# Tuning a nanobody against an Acidiplasma homing endonuclease

The surface this nanobody covers is mostly helical, with a short loop alongside, and mixes tyrosine rings with charged and polar side chains. It belongs to a LAGLIDADG domain-containing homing endonuclease protein from Acidiplasma, and the sequence may be just one domain of it.

Target: MKGSIYRKRYILAYSENGDELDKYLFYSMGIKRKYRYKNYRIYLANQFNRNNVIKKIEYHGGRVEYVSGTLKKCKKILGSEIIKTLN

Starting nanobody: QVQLQESGGGLVQAGGSLRLSCKASGIIFSLYNMTWYRQAPGKERELVALINPDGGSFTVDSVKGRFTISRDNVQNTVYLEMNNLKPEDTAVYYCNAELYNSVIQYWGQGTQVTVSS

Folding the sequences together gives this model.
């Protein structure tokens, strides 16, 4: 997945079964997890497989929160969501 | 036209072993992820094990060390070897074929596994 024609798509997802979701996406599509915090995960896809990765996340009980071309933006969105949660 | 036929289920005592098979037809088998799911009465269907076209595989933590998934691309068959079976493994076991890096998938009809204490 490393060529000049591929555009990075970072997918921020929530899953209560995140460790299983990580294995499923890696073994079934070659999708790597780039970041984990509690029940949140950020996966690296590209413009061609992004929609299929989103469908697989949702099929396995996950919820996609945000998609971005950069990991930094996904982490920023995650941080803002954590701050909004009442403690 | 696509068919996934599970076999090898049955009744077995706790601590025993079973080997499930799933024979596929109507697909190019070597291009598919093969997955075993199971569903116990009153529970949602859950993933048990997956093996991809390259032979990479995993099992879920609840069966790690007890279950092994394998495939034979000549016979178009995926297997689940289940050892040290426990009553909580009782379920209908389903074979699933999902095209690698895709959402196209097919399901078998399921085979019952019952583990008595």
């Amino acid at each position: 997945m490393k060529g000049s024609i591929y555009r990075k798509r970072y997918i921020l997802a929530y899953s209560e079964n995140g460790d299983e979701l990580d294995k499923y996406l890696f073994y079934s599509m070659g999708i790597k997890r780039k970041y984990r915090y509690k029940n949140y995960r950020i996966y690296l896809a590209n413009q061609f497989n992004r929609n299929n990765v989103i469908k697989k996340i949702e099929y396995h009980g996950g919820r996609v929160e945000y998609v971005s071309g950069t990991l930094k933006k996904c982490k920023k969105i995650l941080g803002s969501e954590i701050i909004k949660t009442l403690n | 036209q696509v068919q996934l036929q599970e076999s090898g289920g049955g009744l077995v005592q706790a601590g025993g072993s079973l080997r499930l098979s799933c024979k596929a037809s109507g697909i190019i088998f070597s291009l598919y992820n093969m997955t075993w799911y199971r569903q116990a009465p009153g529970k949602e269907r859950e993933l048990v094990a997956l093996i991809n076209p390259d032979g990479g595989s995993f099992t879920v933590d609840s069966v790690k060390g007890r279950f092994t998934i394998s495939r034979d691309n000549v016979q178009n068959t995926v297997y689940l070897e289940m050892n040290n079976l426990k009553p909580e493994d009782t379920a209908v076991y389903y074979c699933n074929a999902e095209l690698y890096n895709s959402v196209i998938q097919y399901w078998g009809q399921g085979t019952q596994v019952t583990v008595s204490s």

Every structure and every effect on binding described here is computed, not measured. Residues are numbered sequentially along each chain, not by an antibody scheme. Each candidate carries mutations in the binder and is compared with the template, the best design so far.

## 1. L50W

What happens when CDR2's L50 becomes tryptophan?

Result: The candidate is expected to be a much weaker binder. Leucine packs against target Y24 and Y27, whereas tryptophan yields no reliable pose. The large ring probably does not fit there.

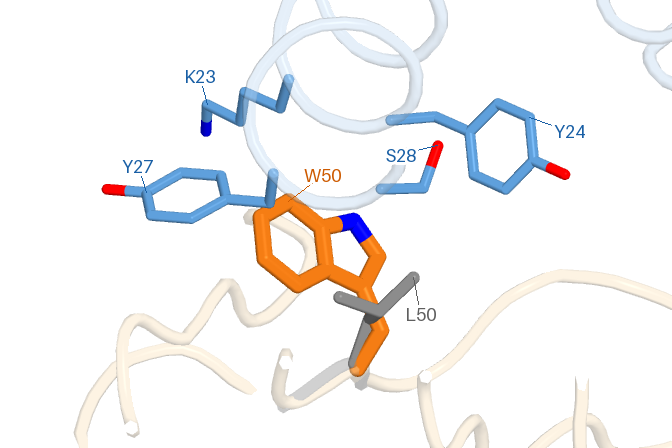
L50W overlaid on the template's pose near target K23, Y24, Y27 and S28, with the old side chain gray, the new one orange and target residues blue. Throughout, dashed lines are the polar contacts of just the one model drawn; the text goes by what most predictions agree on, which may be fewer bonds.

## 2. Q105A

Does trimming CDR3's Q105 to alanine matter?

Result: Predicted binding is about the same, so the template stays. Glutamine only grazes target Y59 and alanine makes no lasting contact, suggesting there is little to lose.

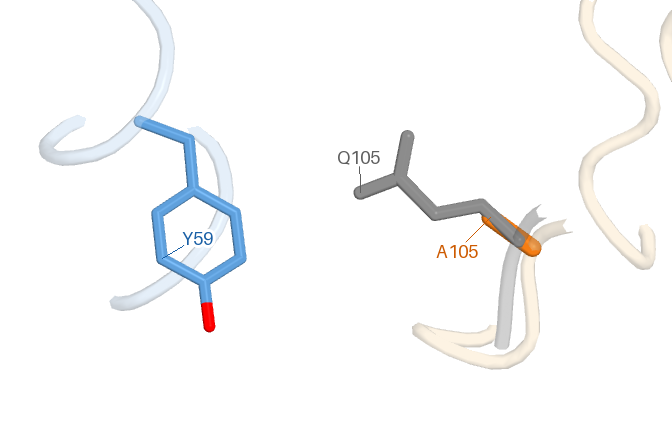
Q105A beside target Y59.

## 3. V103H

How does histidine fare in place of V103 in CDR3?

Result: It is expected to hurt. Valine packs against target N52 and K55; histidine hydrogen-bonds to both but packs only against K55. The new bonds may not repay the loss of a compact nonpolar fit.

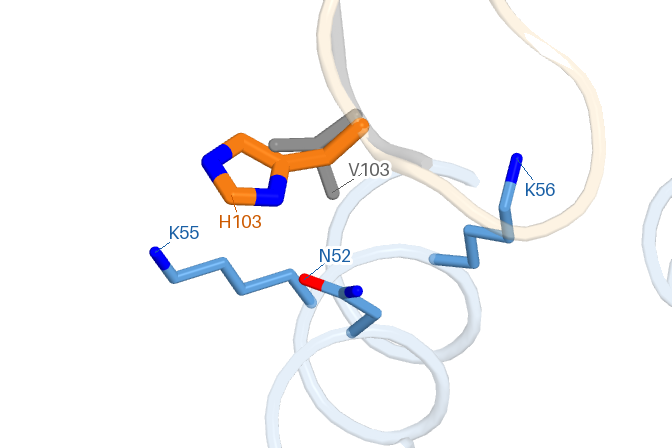
V103H with target N52, K55 and K56.

## 4. Y100L

What if leucine replaces CDR3's Y100?

Result: A weaker binder is expected. Tyrosine rests on target S28 and M29 and hydrogen-bonds to the G30 backbone, while leucine merely brushes S28. Binder L50 picks up packing on target S28, but binder N101 loses its backbone bond to that residue and V103 loses its packing on target N52. The tyrosine may therefore steady its whole loop.

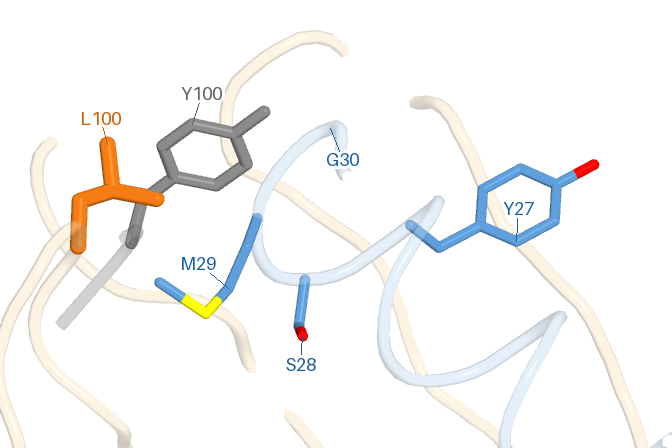
Y100L with target Y27, S28, M29 and G30.

## 5. N101G

What comes of removing the side chain of CDR3's N101?

Result: The mutation is expected to help, and the template now carries N101G. Both residues make the same backbone-to-backbone hydrogen bond with target S28, so the contacts do not explain the gain. A smaller residue may let the loop settle more easily.

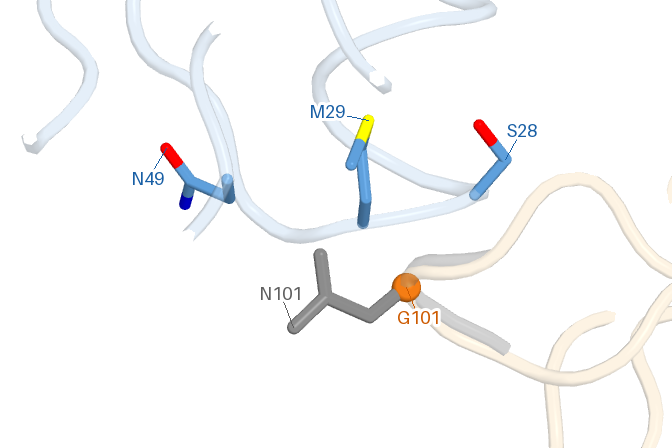
N101G with target S28, M29 and N49.

## 6. G101A

What does adding a methyl group at that position do?

Result: No real change in binding is predicted, and glycine stays. Alanine keeps the backbone bond to target S28 and adds packing on M29. Either small residue appears to serve.

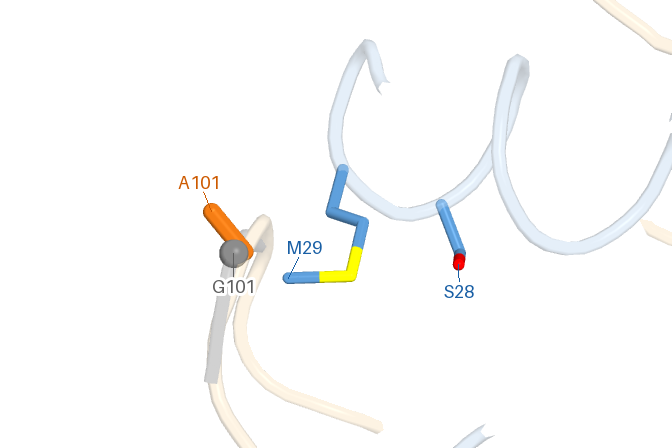
G101A with target S28 and M29.

## 7. L50F and S57E

How do phenylalanine at 50 and glutamate at 57 work together in CDR2?

Result: The pair is expected to hurt badly. In the template, L50 lies against target Y24 and Y27 and S57 skims Y27; the candidate has no dependable pose. Crowding at 50 would echo L50W, but the two mutations cannot be separated.

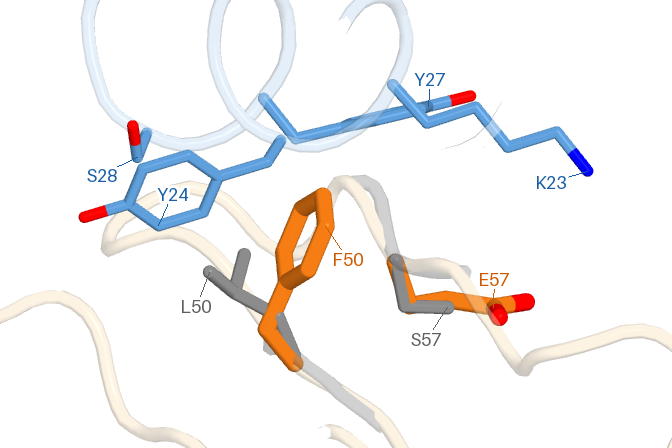
L50F and S57E overlaid on the template's pose, with target K23, Y24, Y27 and S28.

## 8. N52E and S57T

What about glutamate at 52 with threonine at 57, also in CDR2?

Result: This is expected to be a far weaker binder, with no trustworthy pose. Binder N52 normally hydrogen-bonds to the target Y27 backbone, and S57 lightly touches that residue. Glutamate cannot donate a hydrogen bond as asparagine can, a possible cause, though neither mutation is tested alone.

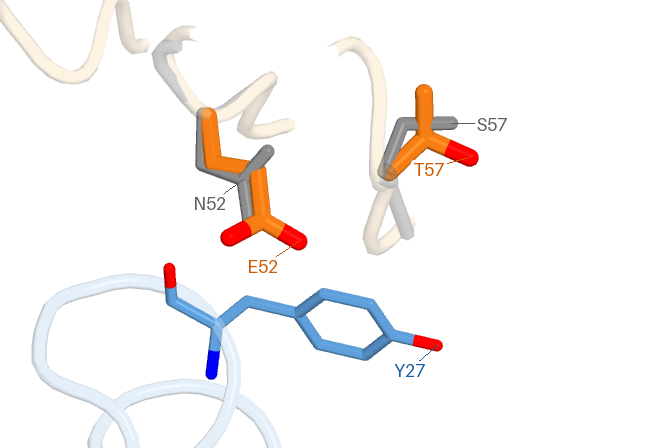
N52E and S57T overlaid on the template's pose, with target Y27.

## 9. N33T

What happens if CDR1's N33 becomes threonine?

Result: It is expected to hurt greatly. Asparagine packs on target S28 and hydrogen-bonds to its backbone, while the threonine candidate cannot be placed with confidence. Threonine is polar too, but its shorter, branched side chain may miss that bond.

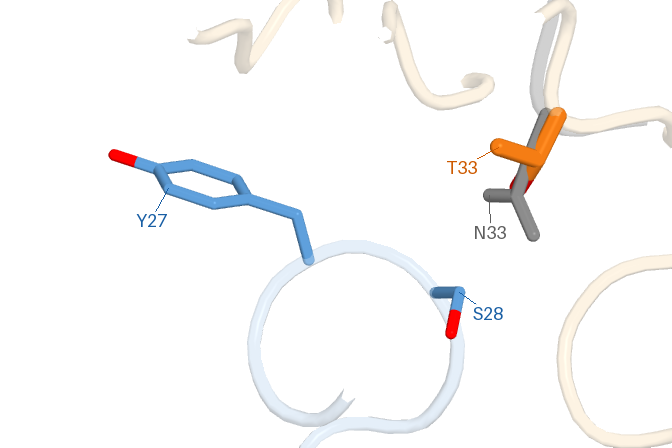
N33T with target Y27 and S28.

## 10. E98D and Y100S

What follows from shortening both E98 and Y100 in CDR3?

Result: A much weaker binder is expected. Aspartate keeps the salt bridge to target K56 but drops the hydrogen bond to Y24. Serine only grazes target S28 and M29 and lacks the bond to G30. Binder G101 and S102 lose their backbone bonds, and V103 its packing on target N52.

Binder Y37, V60 and W107 gain contacts with target H60, E20 and Y59 respectively, apparently without compensating. This candidate alone cannot apportion the loss.

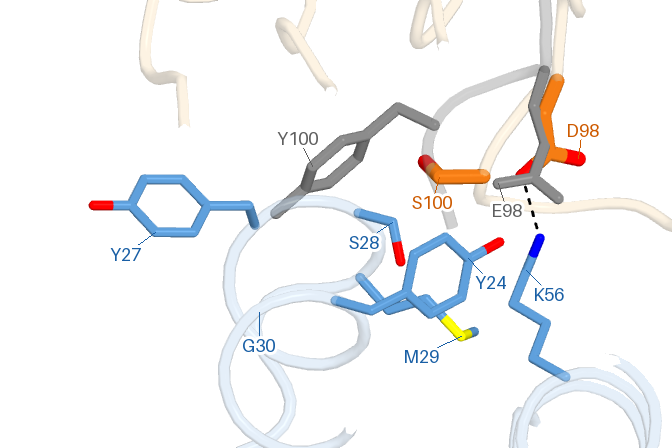
E98D and Y100S with target Y24, Y27, S28, M29, G30 and K56.

## 11. G56L

What does leucine do in place of CDR2's G56?

Result: Predicted binding holds about level, and the template is unchanged. Leucine packs on target Y27, which glycine hardly reaches. An added contact does not guarantee a better design.

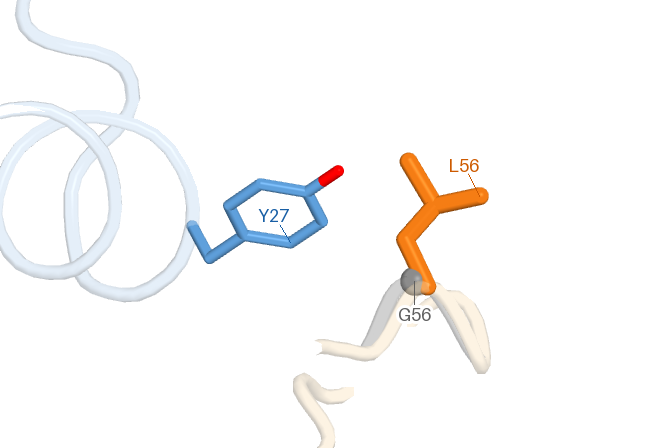
G56L beside target Y27.

## 12. S57K

Does a positive charge at CDR2's position 57 make a difference?

Result: It is expected to be roughly neutral, so serine stays. Lysine, like serine, only skims target Y27 and forms no salt bridge.

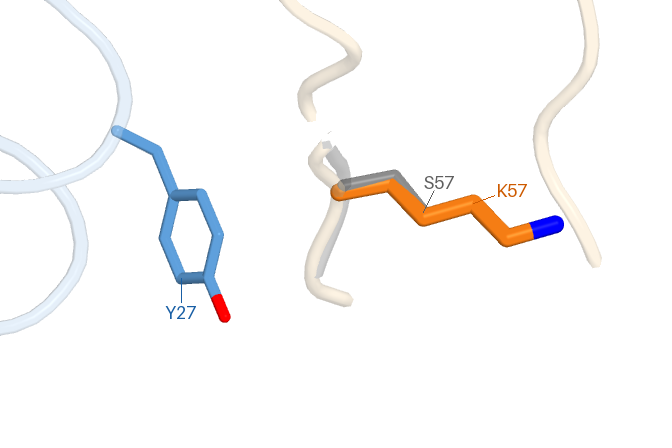
S57K beside target Y27.

## 13. N33Y

How does tyrosine do at CDR1's position 33?

Result: The candidate is expected to be a far weaker binder. No reliable pose remains in place of asparagine's packing and hydrogen bond at target S28. The ring is probably too large to reproduce that arrangement.

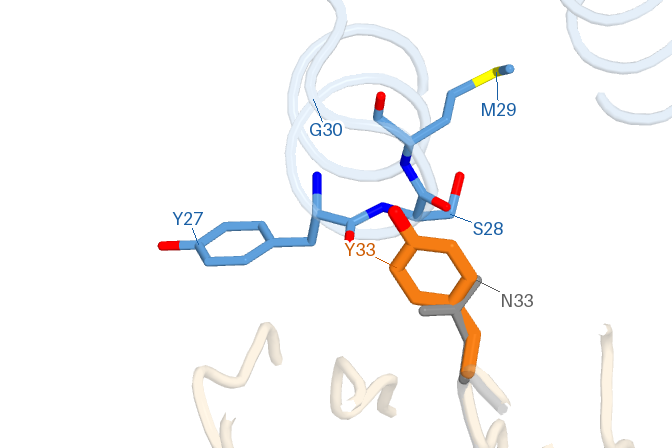
N33Y overlaid on the template's pose, with target Y27, S28, M29 and G30.

## 14. Y100S

What does serine at 100 do with E98 left intact?

Result: On its own it is expected to hurt severely. Tyrosine's packing on target S28 and M29 and its bond to G30 shrink to a faint touch on S28, and binder G101 loses its backbone bond to S28. Y100S could thus account for candidate 10, leaving the effect of E98D unknown.

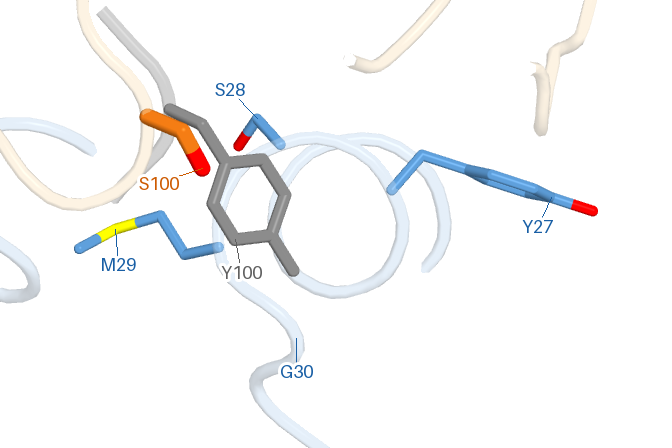
Y100S with target Y27, S28, M29 and G30.

## 15. S57W and S102T

What happens with tryptophan at 57 in CDR2 and threonine at 102 in CDR3?

Result: A stronger binder is expected, and both mutations join the template. W57 still only brushes target Y27, and T102 keeps serine's backbone hydrogen bond to target K56. Framework Y37 regains a hydrogen bond to target H60 seen in the starting design. The contacts give no clear cause, and neither mutation can take sole credit.

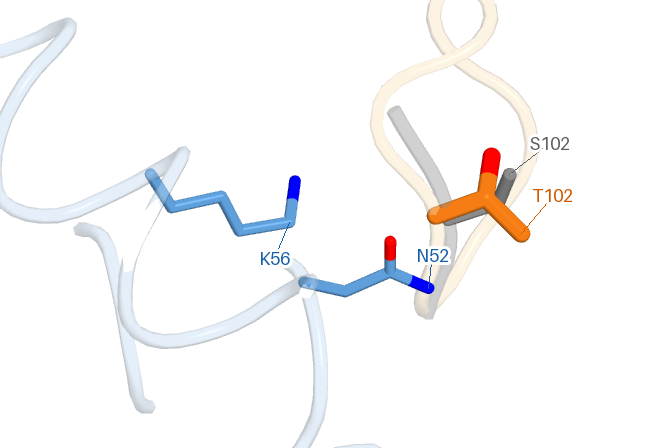
S102T with target N52 and K56.

## 16. F58S

What if CDR2's F58 becomes serine?

Result: The mutation is expected to hurt heavily, and the pose becomes uncertain. Phenylalanine lies across target K23, Y24 and Y27, a broad surface that a small polar side chain presumably cannot cover.

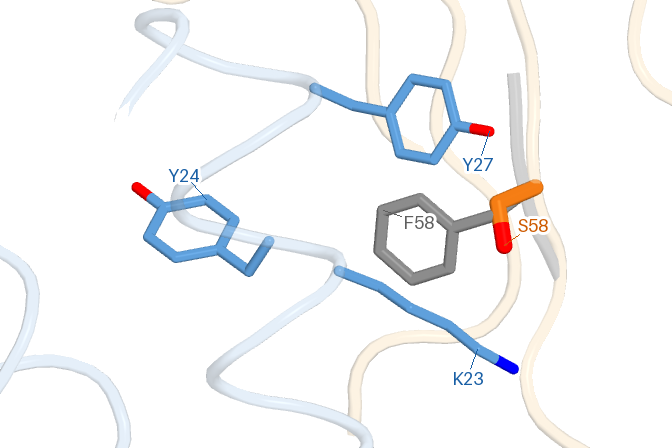
F58S overlaid on the template's pose, with target K23, Y24 and Y27.

## 17. D54N

Does neutralizing CDR2's D54 change anything?

Result: It is expected to help, so D54N enters the template. Neither residue has a steady contact with the target, leaving the gain unexplained by contacts. An effect on loop shape is one possibility.

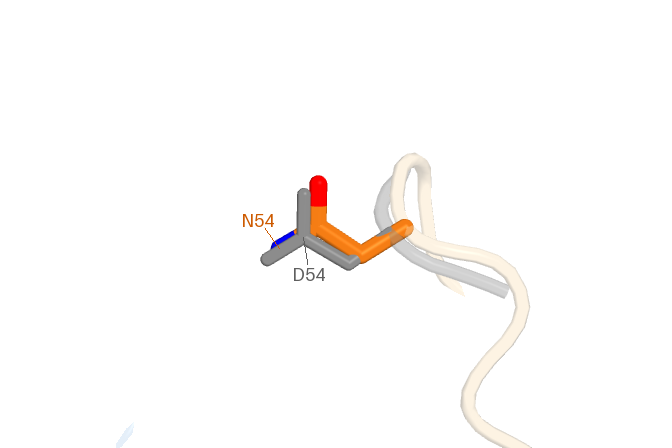
D54N, with no target residue close enough to be drawn.

## 18. N33M

How does flexible, nonpolar methionine fare at CDR1's position 33?

Result: This is expected to be a much weaker binder. Methionine packs on target Y24, Y27 and S28 but gives up the hydrogen bond to the S28 backbone. Binder N52 and V103 gain packing on target Y27 and K56 respectively, while F58 loses target Y24 and D61 loses its salt bridge to target K23. Extra packing seems a poor substitute for asparagine's precise bond.

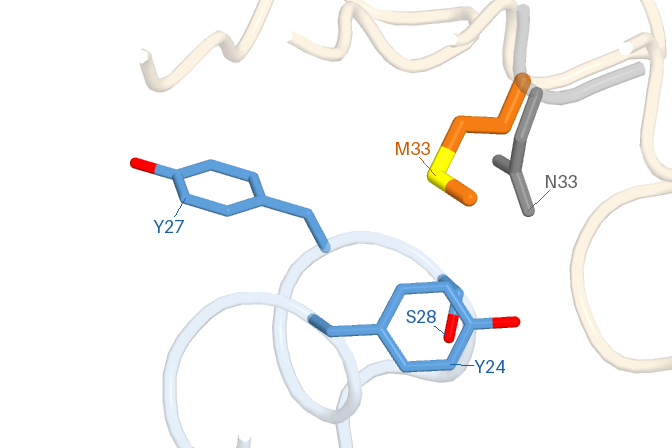
N33M with target Y24, Y27 and S28.

## The final design

Candidate 17 is the best overall, carrying D54N, S57W, N101G and S102T. It is expected to be a much stronger binder than the starting nanobody, and its interface is modelled with confidence.

Final sequence: QVQLQESGGGLVQAGGSLRLSCKASGIIFSLYNMTWYRQAPGKERELVALINPNGGWFTVDSVKGRFTISRDNVQNTVYLEMNNLKPEDTAVYYCNAELYGTVIQYWGQGTQVTVSS

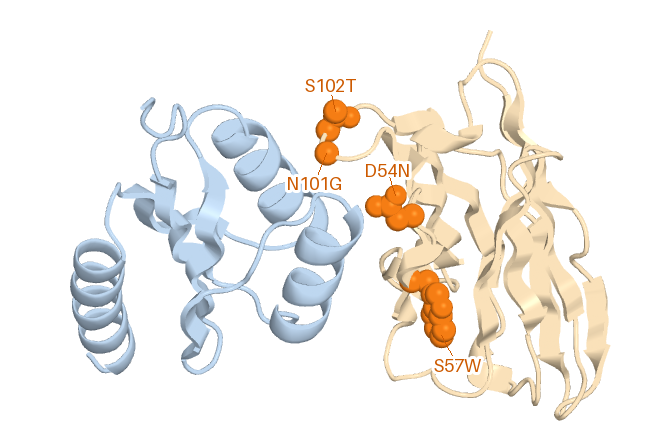
The final complex, with the target pale blue, the binder pale orange and side chains that differ from the start as orange spheres.

## What this target wants

The predictions favor a close fit around target Y24, Y27 and S28. The binder does best with leucine at 50 and phenylalanine at 58 against the tyrosines, and asparagine at 33 bonding to the S28 backbone. In CDR3, they favor tyrosine at 100 along target S28 to G30, glycine or alanine at 101, and valine over histidine at 103.

Binder N52 bonds to the target Y27 backbone, E98 engages target Y24 and K56, and framework Y37, V60 and D61 meet target H60, E20 and K23. These are reasonable to keep, though none is tested alone. Peripheral positions 54, 56, 57 and 105 offer more freedom, with N54 and the W57–T102 pair preferred.

The predictions argue against a bulky ring at 50, smaller residues at 58 or 100, and replacing N33, even when the replacement touches more of the target.